The starting design was an 89-residue minibinder directed at a DUF2750 domain-containing protein from Vibrionaceae.

Target sequence: MKTDQSTPVEHFVDVSRQSGTIWGLHCKDGWVICDSAIYEKTDVMPFWSSREAAARHCIDEWSEFSPMAIPLKEFVNEWLVDLSNEAVMLGPDWGSDLCGEEVEPFDLMQRYLNVANFQ

Starting sequence: PSERDKEIYNILMDVVDEETKDRPEKQQQVLRLLFGNLLLEDPEFIKLREKLQGKSDEEARKELRKAVKEHLKKRAEQSKLNNDPFFKQ

Co-folded model of the target and the binder:
């Protein structure tokens, strides 16, 4: 019973849980990271729930970038923890010039993890 | 999950809090989520959980502290943000 009215972060989580894969943008100089449009002195790292969504950004002045896959388990257990440690925000499924909703690593981890199973 | 599994989880959360007491609260919250998930899904933590079913809380706390310390050390050595270059856009 999925609807078209899910939020961008809900869509990101739902699609990535089904596929098991997260996509970032990478070039020979490294992973893409951006300045936050919302918070001062804050970095935001964009990610996409599909290769196609990430690939849309790899045109024109961005043609040197490529989508790069991250297994979901690695994303949740390693990337989100590392991003939290450095206070870097997440940009899930951005559809414009590398800007959009910004989410904290903790909030995103909660959406993936069902630790309530012990409670 | 069994009642003993819940007790082991609670001991683990206490250990995580103790081992990360010098970290910002948001990092501690993320680490509690990480270790809770490892106890559910990680082969080594699952084996540990099964081993601890018949152990005292004191023995469980000792073993869980060792596992937490080892995992945190491994993470520091393998941090994605410290080992990969970034391209600021």
């Amino acid at each position: 019973m999925k609807t078209d009215q899910s939020t961008p972060v809900e869509h990101f989580v739902d699609v990535s849980r089904q596929s098991g894969t997260i996509w970032g943008l990478h070039c020979k100089d490294g992973w893409v990271i951006c300045d936050s449009a919302i918070y001062e002195k804050t970095d935001v790292m964009p990610f996409w729930s599909s290769r196609e969504a990430a690939a849309r950004h790899c045109i024109d002045e961005w043609s040197e970038f490529s989508p790069m896959a991250i297994p979901l388990k690695e994303f949740v257990n390693e990337w989100l923890v590392d991003l939290s440690n450095e206070a870097v925000m997440l940009g899930p499924d951005w559809g414009s010039d590398l800007c959009g909703e910004e989410v904290e690593p903790f909030d995103l981890m909660q959406r993936y993890l069902n630790v309530a199973n012990f409670q | 999950p069994s009642e003993r599994d819940k007790e082991i989880y609670n001991i683990l959360m206490d250990v995580v809090d103790e081992e990360t007491k010098d970290r910002p609260e948001k990092q501690q919250q993320v680490l509690r989520l990480l270790f809770g998930n490892l106890l559910l899904e990680d082969p080594e933590f699952i084996k540990l959980r099964e081993k601890l079913q018949g152990k005292s809380d004191e023995e469980a706390r000792k073993e869980l502290r060792k596992a937490v310390k080892e995992h945190l050390k491994k993470r520091a050595e393998q941090s994605k943000l410290n080992n990969d270059p970034f391209f600021k856009q």

The binder's second helix lay against target Val81, Phe106 and Met109, and its first two helices gathered around target Phe118. Binder Arg75 and Lys80 met an acidic patch, while the C-terminal strand paired with the target strand bearing Trp31 and Ile33. All structures and changes in binding were computed, and none was confirmed by experiment. Each step made replacements in the incumbent, the best binder so far, and was compared with it.

## Step 1: position 82

With asparagine 82 to arginine, predicted binding held steady. The arginine gave this previously unengaged loop position a salt bridge to target Glu86, while binder Asp84 lost contact with target Trp31. The starting design remained the incumbent.

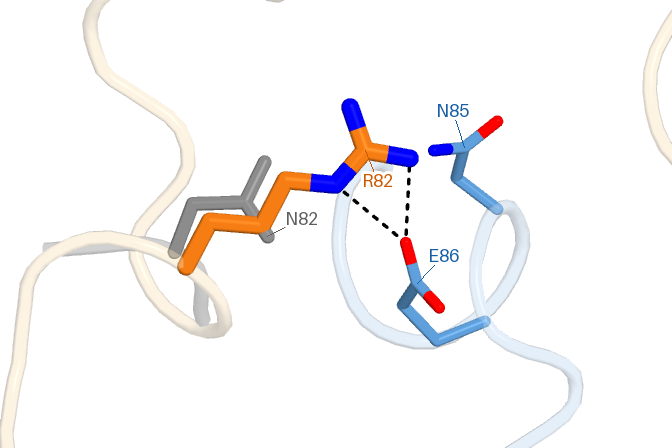
Asparagine 82 to arginine near target Asn85 and Glu86, with the old side chain gray, the new one orange and target residues blue. In every panel, a dashed line is a polar contact in that particular model; some don't hold up in repeat predictions, and the text doesn't count them.

## Step 2: positions 40, 62 and 82

For leucine 40 to alanine, lysine 62 to glutamate and asparagine 82 to arginine, computed affinity was level, and the incumbent stayed. Alanine still reached target Phe118, now joined by binder Arg49. Position 62 had no lasting target contact, and Arg82 only grazed target Glu86.

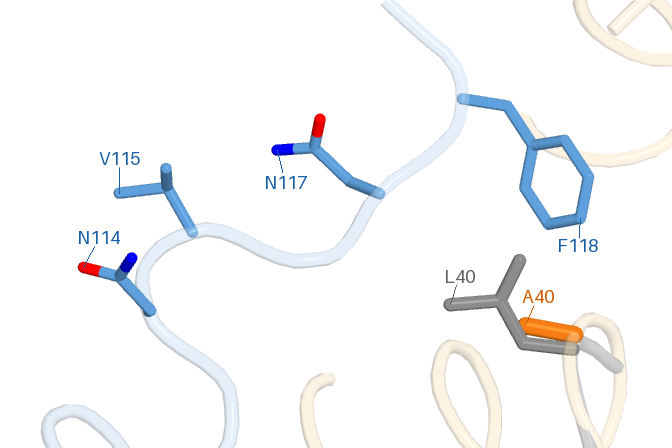
Leucine 40 to alanine near target Val115 and Phe118.

## Step 3: positions 30, 39 and 79

After valine 30 to alanine, leucine 39 to tyrosine and serine 79 to tyrosine, the binder was predicted to hold more loosely. Valine had nestled among target Val81, Ser84, Phe106 and Met109; alanine reached only Met109. That lost packing may have outweighed Tyr79's new hydrogen bond to target Glu86. Tyr39 kept the contact with target Phe118.

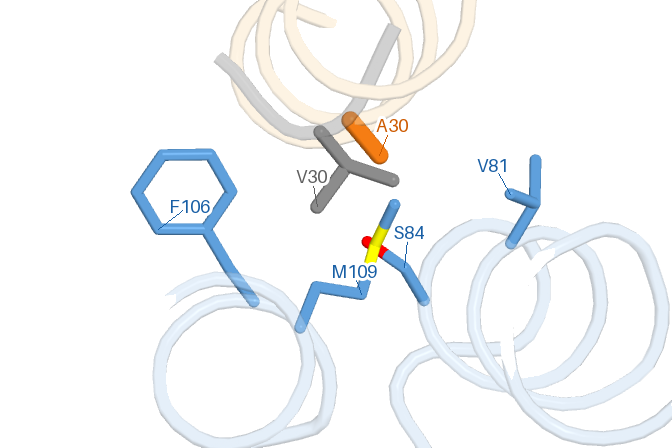
Valine 30 to alanine among target Val81, Ser84, Phe106 and Met109.

## Step 4: positions 40, 62 and 79

Together, leucine 40 to alanine, lysine 62 to glutamate and serine 79 to proline conserved the modelled affinity without displacing the incumbent. Proline, like serine, merely brushed target Asp82. Binder Ala40 and Arg49 again met target Phe118, suggesting that leucine's bulk was dispensable.

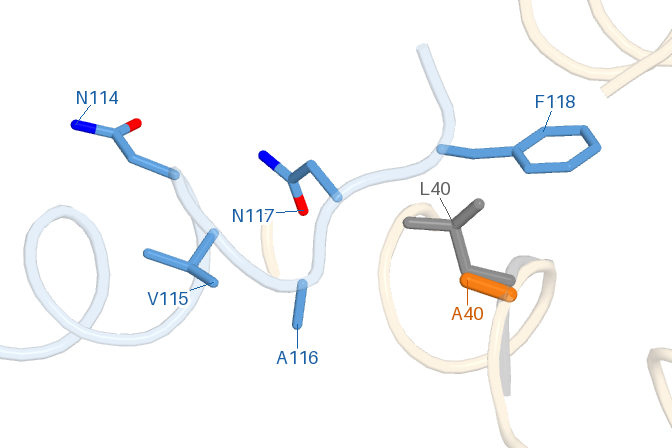
Leucine 40 to alanine beside target Asn117 and Phe118.

## Step 5: position 39

In the leucine 39 to glycine variant, predicted recognition of the target was poorer. Leucine's contact with target Phe118 vanished, as did the hydrogen bond from binder Asn37 to target Asn77. Glycine probably both removed useful hydrophobic surface and loosened the helix.

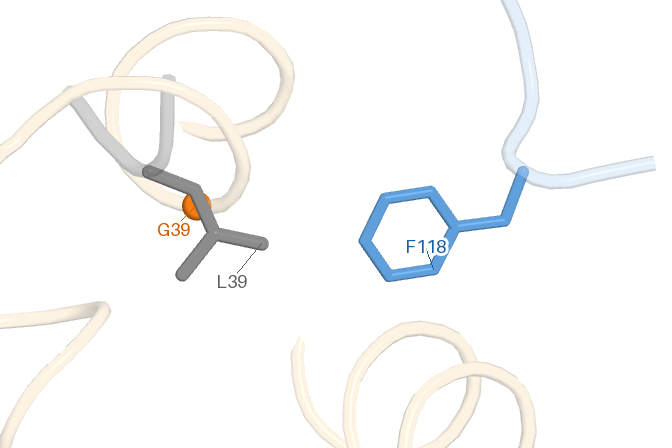
Leucine 39 to glycine beside target Phe118.

## Step 6: positions 80, 81 and 86

With lysine 80 to histidine, leucine 81 to lysine and phenylalanine 86 to aspartate, predicted binding weakened. Histidine lost the salt bridges to target Glu74 and Glu78, although Lys81 picked up Glu78 in place of leucine's packing. Asp86 left the hydrophobic surface of target Trp31, Ile33 and Met45 for Asp29, and backbone pairing with Trp31 broke. Any of these losses could have contributed.

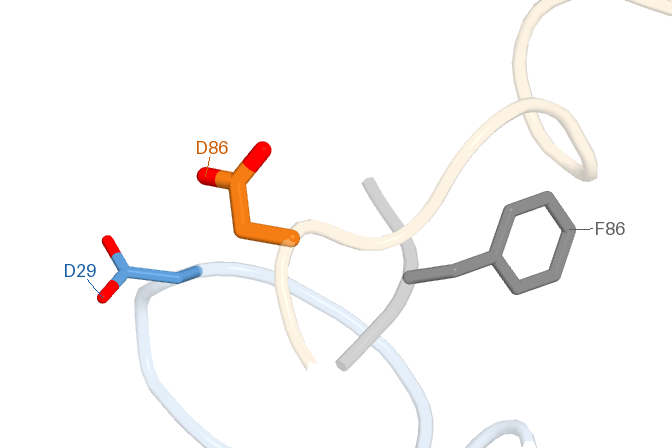
Phenylalanine 86 to aspartate near target Asp29, with the old binder laid onto the new pose.

## Step 7: positions 27, 81 and 82

For glutamine 27 to arginine, leucine 81 to glutamate and asparagine 82 to lysine, computed affinity fell. Arg27 still hydrogen-bonded to target Asn85, and Lys82 gained salt bridges to target Glu78 and Asp82. Glu81, however, lost leucine's packing against target Asp82, Leu83 and Glu86, and its charge plausibly suited these acidic surroundings poorly.

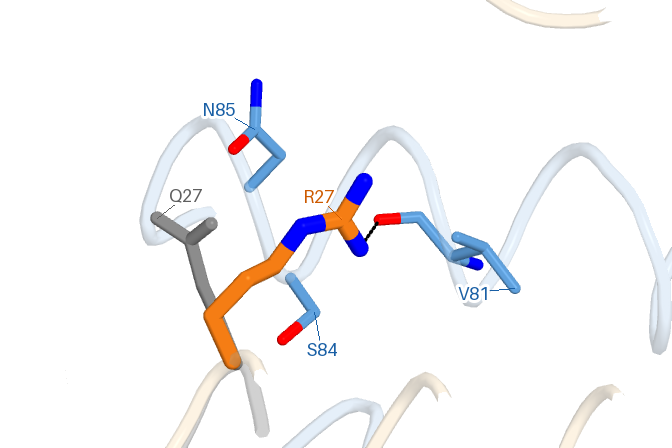
Glutamine 27 to arginine near target Val81, Ser84 and Asn85.

## Step 8: positions 9, 29 and 34

After tyrosine 9 to glutamine, glutamine 29 to glutamate and leucine 34 to valine, the modelled hold on the target was far looser. Gln9 kept target Phe118 and added a hydrogen bond to its backbone, while Glu29 stayed against target Phe106. Leucine had rested on target Asn77 and Val81, but the shorter valine scarcely reached Val81 and Met109, and binder Asn37 lost its hydrogen bond. Poorer helix packing was a plausible cause, though not an isolated one.

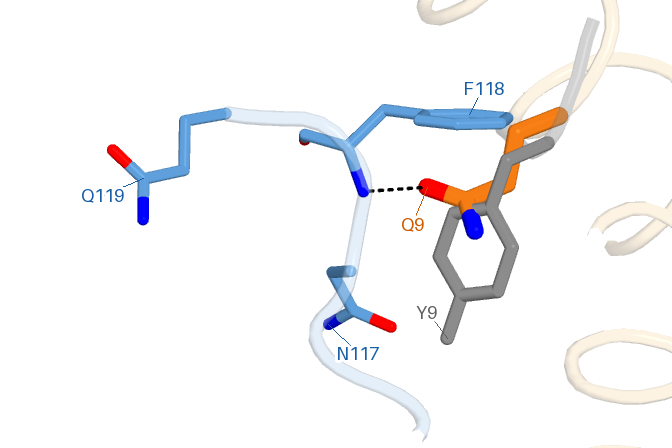
Tyrosine 9 to glutamine near target Asn117, Phe118 and Gln119.

## Step 9: position 30

Introduced alone, valine 30 to serine compromised the predicted affinity. Serine hydrogen-bonded to target Ser84 and kept Met109, but lost Val81 and Phe106. Like the alanine in step 3, it suggested that this largely hydrophobic site needed valine's nonpolar bulk.

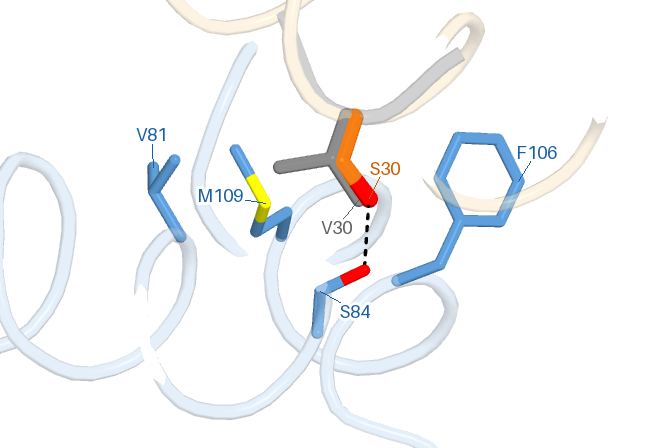
Valine 30 to serine among target Val81, Ser84, Phe106 and Met109.

## Step 10: positions 26, 75 and 87

In the variant with lysine 26 to isoleucine, arginine 75 to threonine and phenylalanine 87 to tyrosine, predicted recognition was far poorer. The complex could not be placed reliably, so new contacts were unknown. Lys26 and Arg75 had formed salt bridges to target Glu104 and Asp82, respectively, which neutral residues could not replace. Phe87 had lain against target Cys27, Asp29 and Phe65.

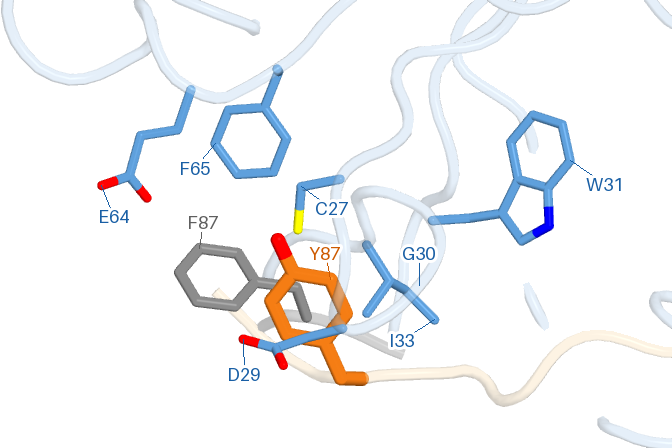
Phenylalanine 87 to tyrosine near target Cys27, Asp29 and Phe65.

## Step 11: positions 20, 40 and 82

With threonine 20 to isoleucine, leucine 40 to alanine and asparagine 82 to arginine, predicted binding improved, and all three were carried into a new incumbent. Binder Ala40 and Arg49 met target Phe118, and Arg82 bridged to target Glu86. The replacements at 40 and 82 had appeared in neutral steps, hinting at a role for Ile20. Yet neither threonine nor isoleucine steadily touched the target, so the contacts left the gain unexplained.

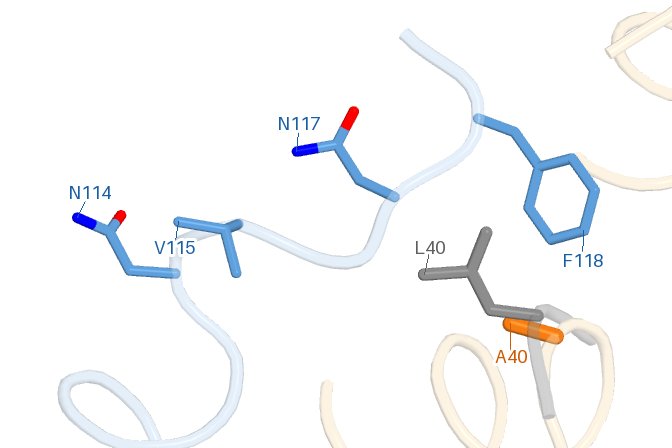
Leucine 40 to alanine near target Asn114, Val115, Asn117 and Phe118.

## Step 12: positions 33, 39 and 75

For leucine 33 to arginine, leucine 39 to phenylalanine and arginine 75 to glutamine, computed affinity dropped sharply against the new incumbent. Arg33 brought a charge against target Phe106 and Met109, where leucine had lain, and Gln75 lost the salt bridge to target Asp82. Either could have been costly. Phe39 retained target Phe118, although binder Ala40 lost it.

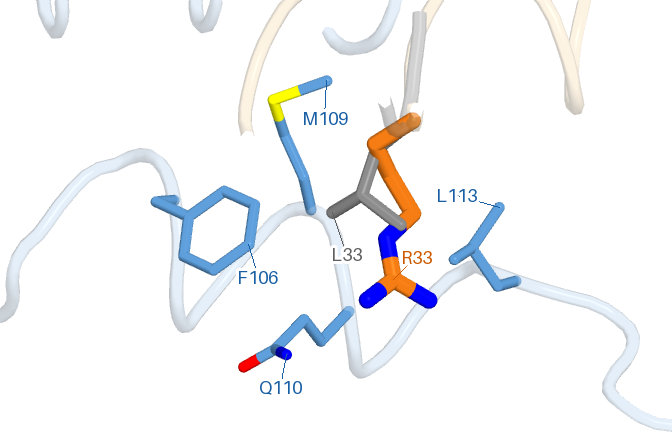
Leucine 33 to arginine near target Phe106, Met109, Gln110 and Leu113.

## Step 13: position 41

After glutamate 41 to tyrosine, the binder was predicted to hold far more loosely. Glutamate had only skimmed target Lys73, whereas tyrosine hydrogen-bonded to the backbone of target Asn114. Elsewhere, binder Gln27, Arg82 and Phe86 lost interactions with target Asn85, Glu86 and Trp31, respectively. The ring may have shifted the binder, but local contacts did not explain so large a decline.

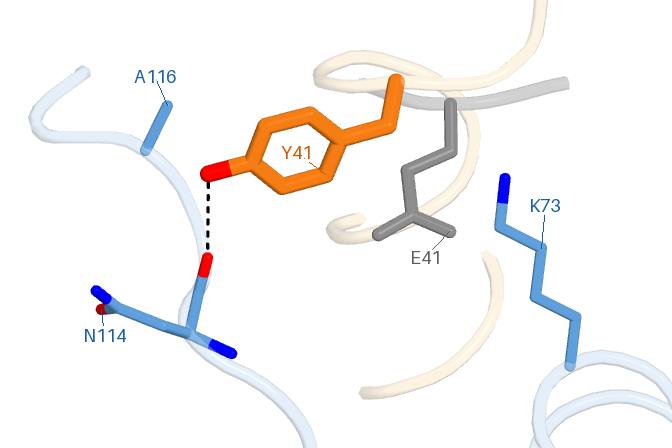
Glutamate 41 to tyrosine near target Lys73, Asn114 and Ala116.

## Step 14: positions 6, 37 and 40

Together, lysine 6 to arginine, asparagine 37 to arginine and alanine 40 to glutamate lowered the modelled affinity. Arg6 lost a marginal contact with target Phe118, and Arg37 preserved contacts with target Asn77 and Leu113. Glu40 still met Phe118, where a carboxylate was perhaps less suitable than alanine or leucine. Binder Lys80 also lost some packing.

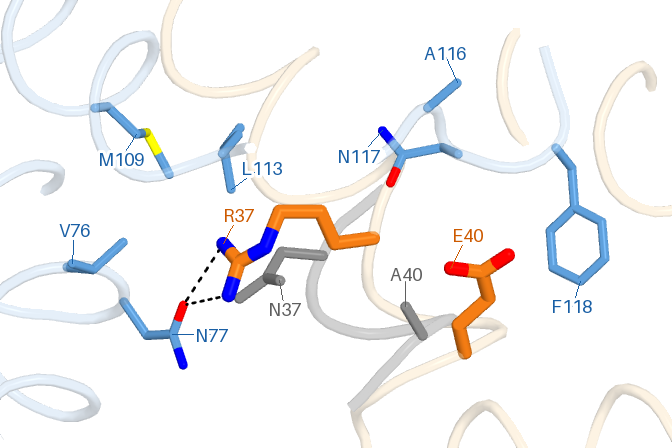
Asparagine 37 to arginine and alanine 40 to glutamate near target Asn77, Leu113 and Phe118.

## Step 15: positions 23, 27 and 75

In the variant with arginine 23 to histidine, glutamine 27 to arginine and arginine 75 to tryptophan, predicted recognition was much poorer, and no dependable binding arrangement emerged. Arg23 had brushed target Asn85, and Gln27 had hydrogen-bonded to its backbone. Because Arg27 had retained Asn85 in step 7, removal of Arg75's charge beside target Asp82 seemed the likelier cause.

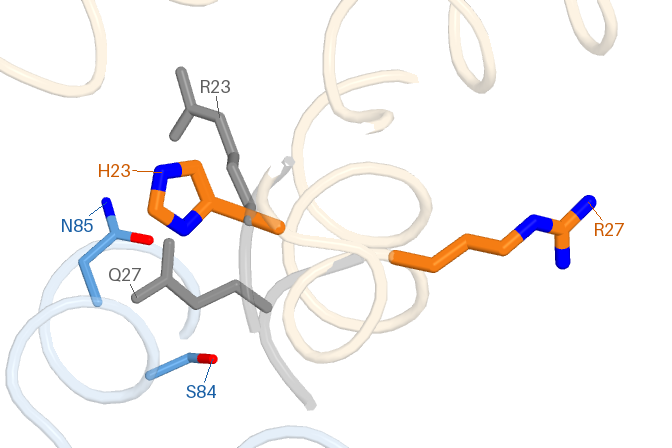
Glutamine 27 to arginine and arginine 23 to histidine near target Ser84 and Asn85, with the variant laid onto the earlier design's pose.

## Step 16: positions 26, 75 and 82

With lysine 26 to isoleucine, arginine 75 to glutamate and arginine 82 to leucine, predicted binding weakened greatly, and the binder's placement was again uncertain. The old side chains had formed salt bridges to target Glu104, Asp82 and Glu86, respectively. Their loss, with a negative charge introduced at position 75, probably spoiled the electrostatic match.

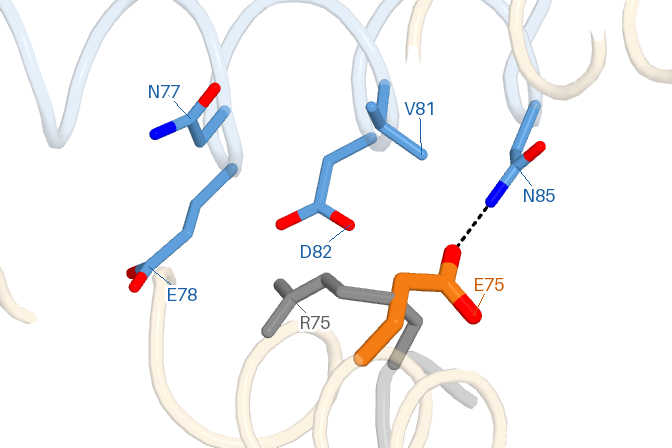
Arginine 75 to glutamate near target Glu78, Val81 and Asp82.

## Step 17: position 84

For aspartate 84 to glutamate, computed affinity rose, and the replacement was kept. Aspartate had only rested against target Trp31; glutamate also hydrogen-bonded to it, presumably through its longer reach. Nearby, binder Phe86 gained packing with target Trp79, and binder Gln89 gained a hydrogen bond to target Trp62.

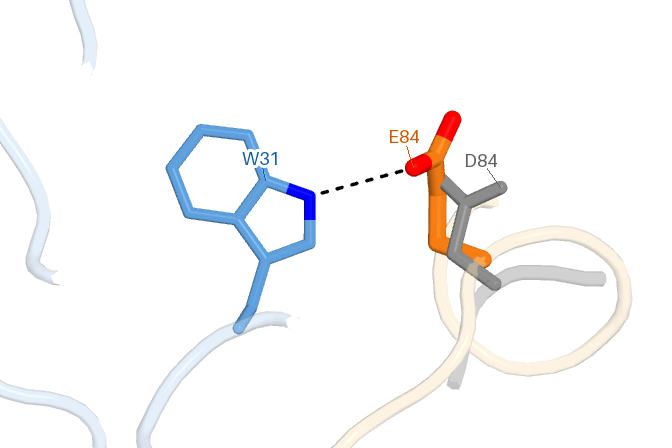
Aspartate 84 to glutamate beside target Trp31.

## The final design

The best design carried threonine 20 to isoleucine, leucine 40 to alanine, asparagine 82 to arginine and aspartate 84 to glutamate. Its predicted binding far exceeded that of the start, and its interface was modelled confidently, although Arg82's salt bridge was no longer evident.

Final sequence: PSERDKEIYNILMDVVDEEIKDRPEKQQQVLRLLFGNLLAEDPEFIKLREKLQGKSDEEARKELRKAVKEHLKKRAEQSKLRNEPFFKQ

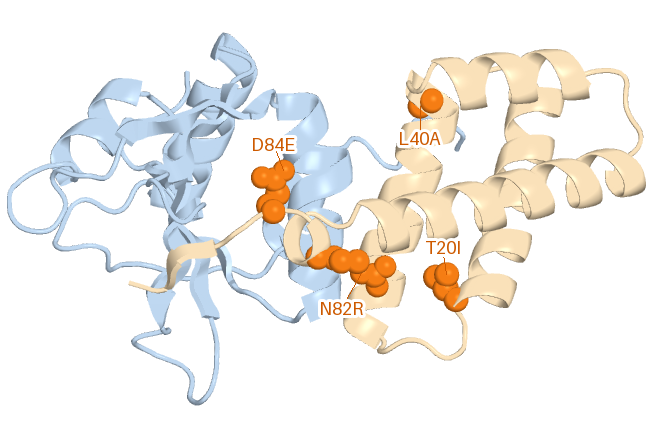
The final complex, with the target pale blue, the binder pale orange and side chains that differ from the start as orange spheres.

## What the target wanted

The predictions favored hydrophobic binder residues along the second helix: Val30, Leu33 and Leu34 against target Val81, Phe106 and Met109, and Leu39 against target Phe118, where alanine sufficed at position 40. They favored positive charge at binder positions 26, 75 and 80, facing target Glu104, Asp82 and the Glu74/Glu78 pair, with leucine at 81. Every variant lacking Arg75 fared far worse, although each carried other replacements. At the binder's C-terminus, the preferred arrangement kept strand pairing, Phe86 and Phe87, and added Glu84 to reach target Trp31.

Single replacements argued against serine at 30, glycine at 39 and tyrosine at 41. Combined replacements, less decisively, argued against charge at 33, 40, 81 or 86. A new hydrogen bond or salt bridge did not by itself ensure better predicted binding, particularly when existing packing was lost.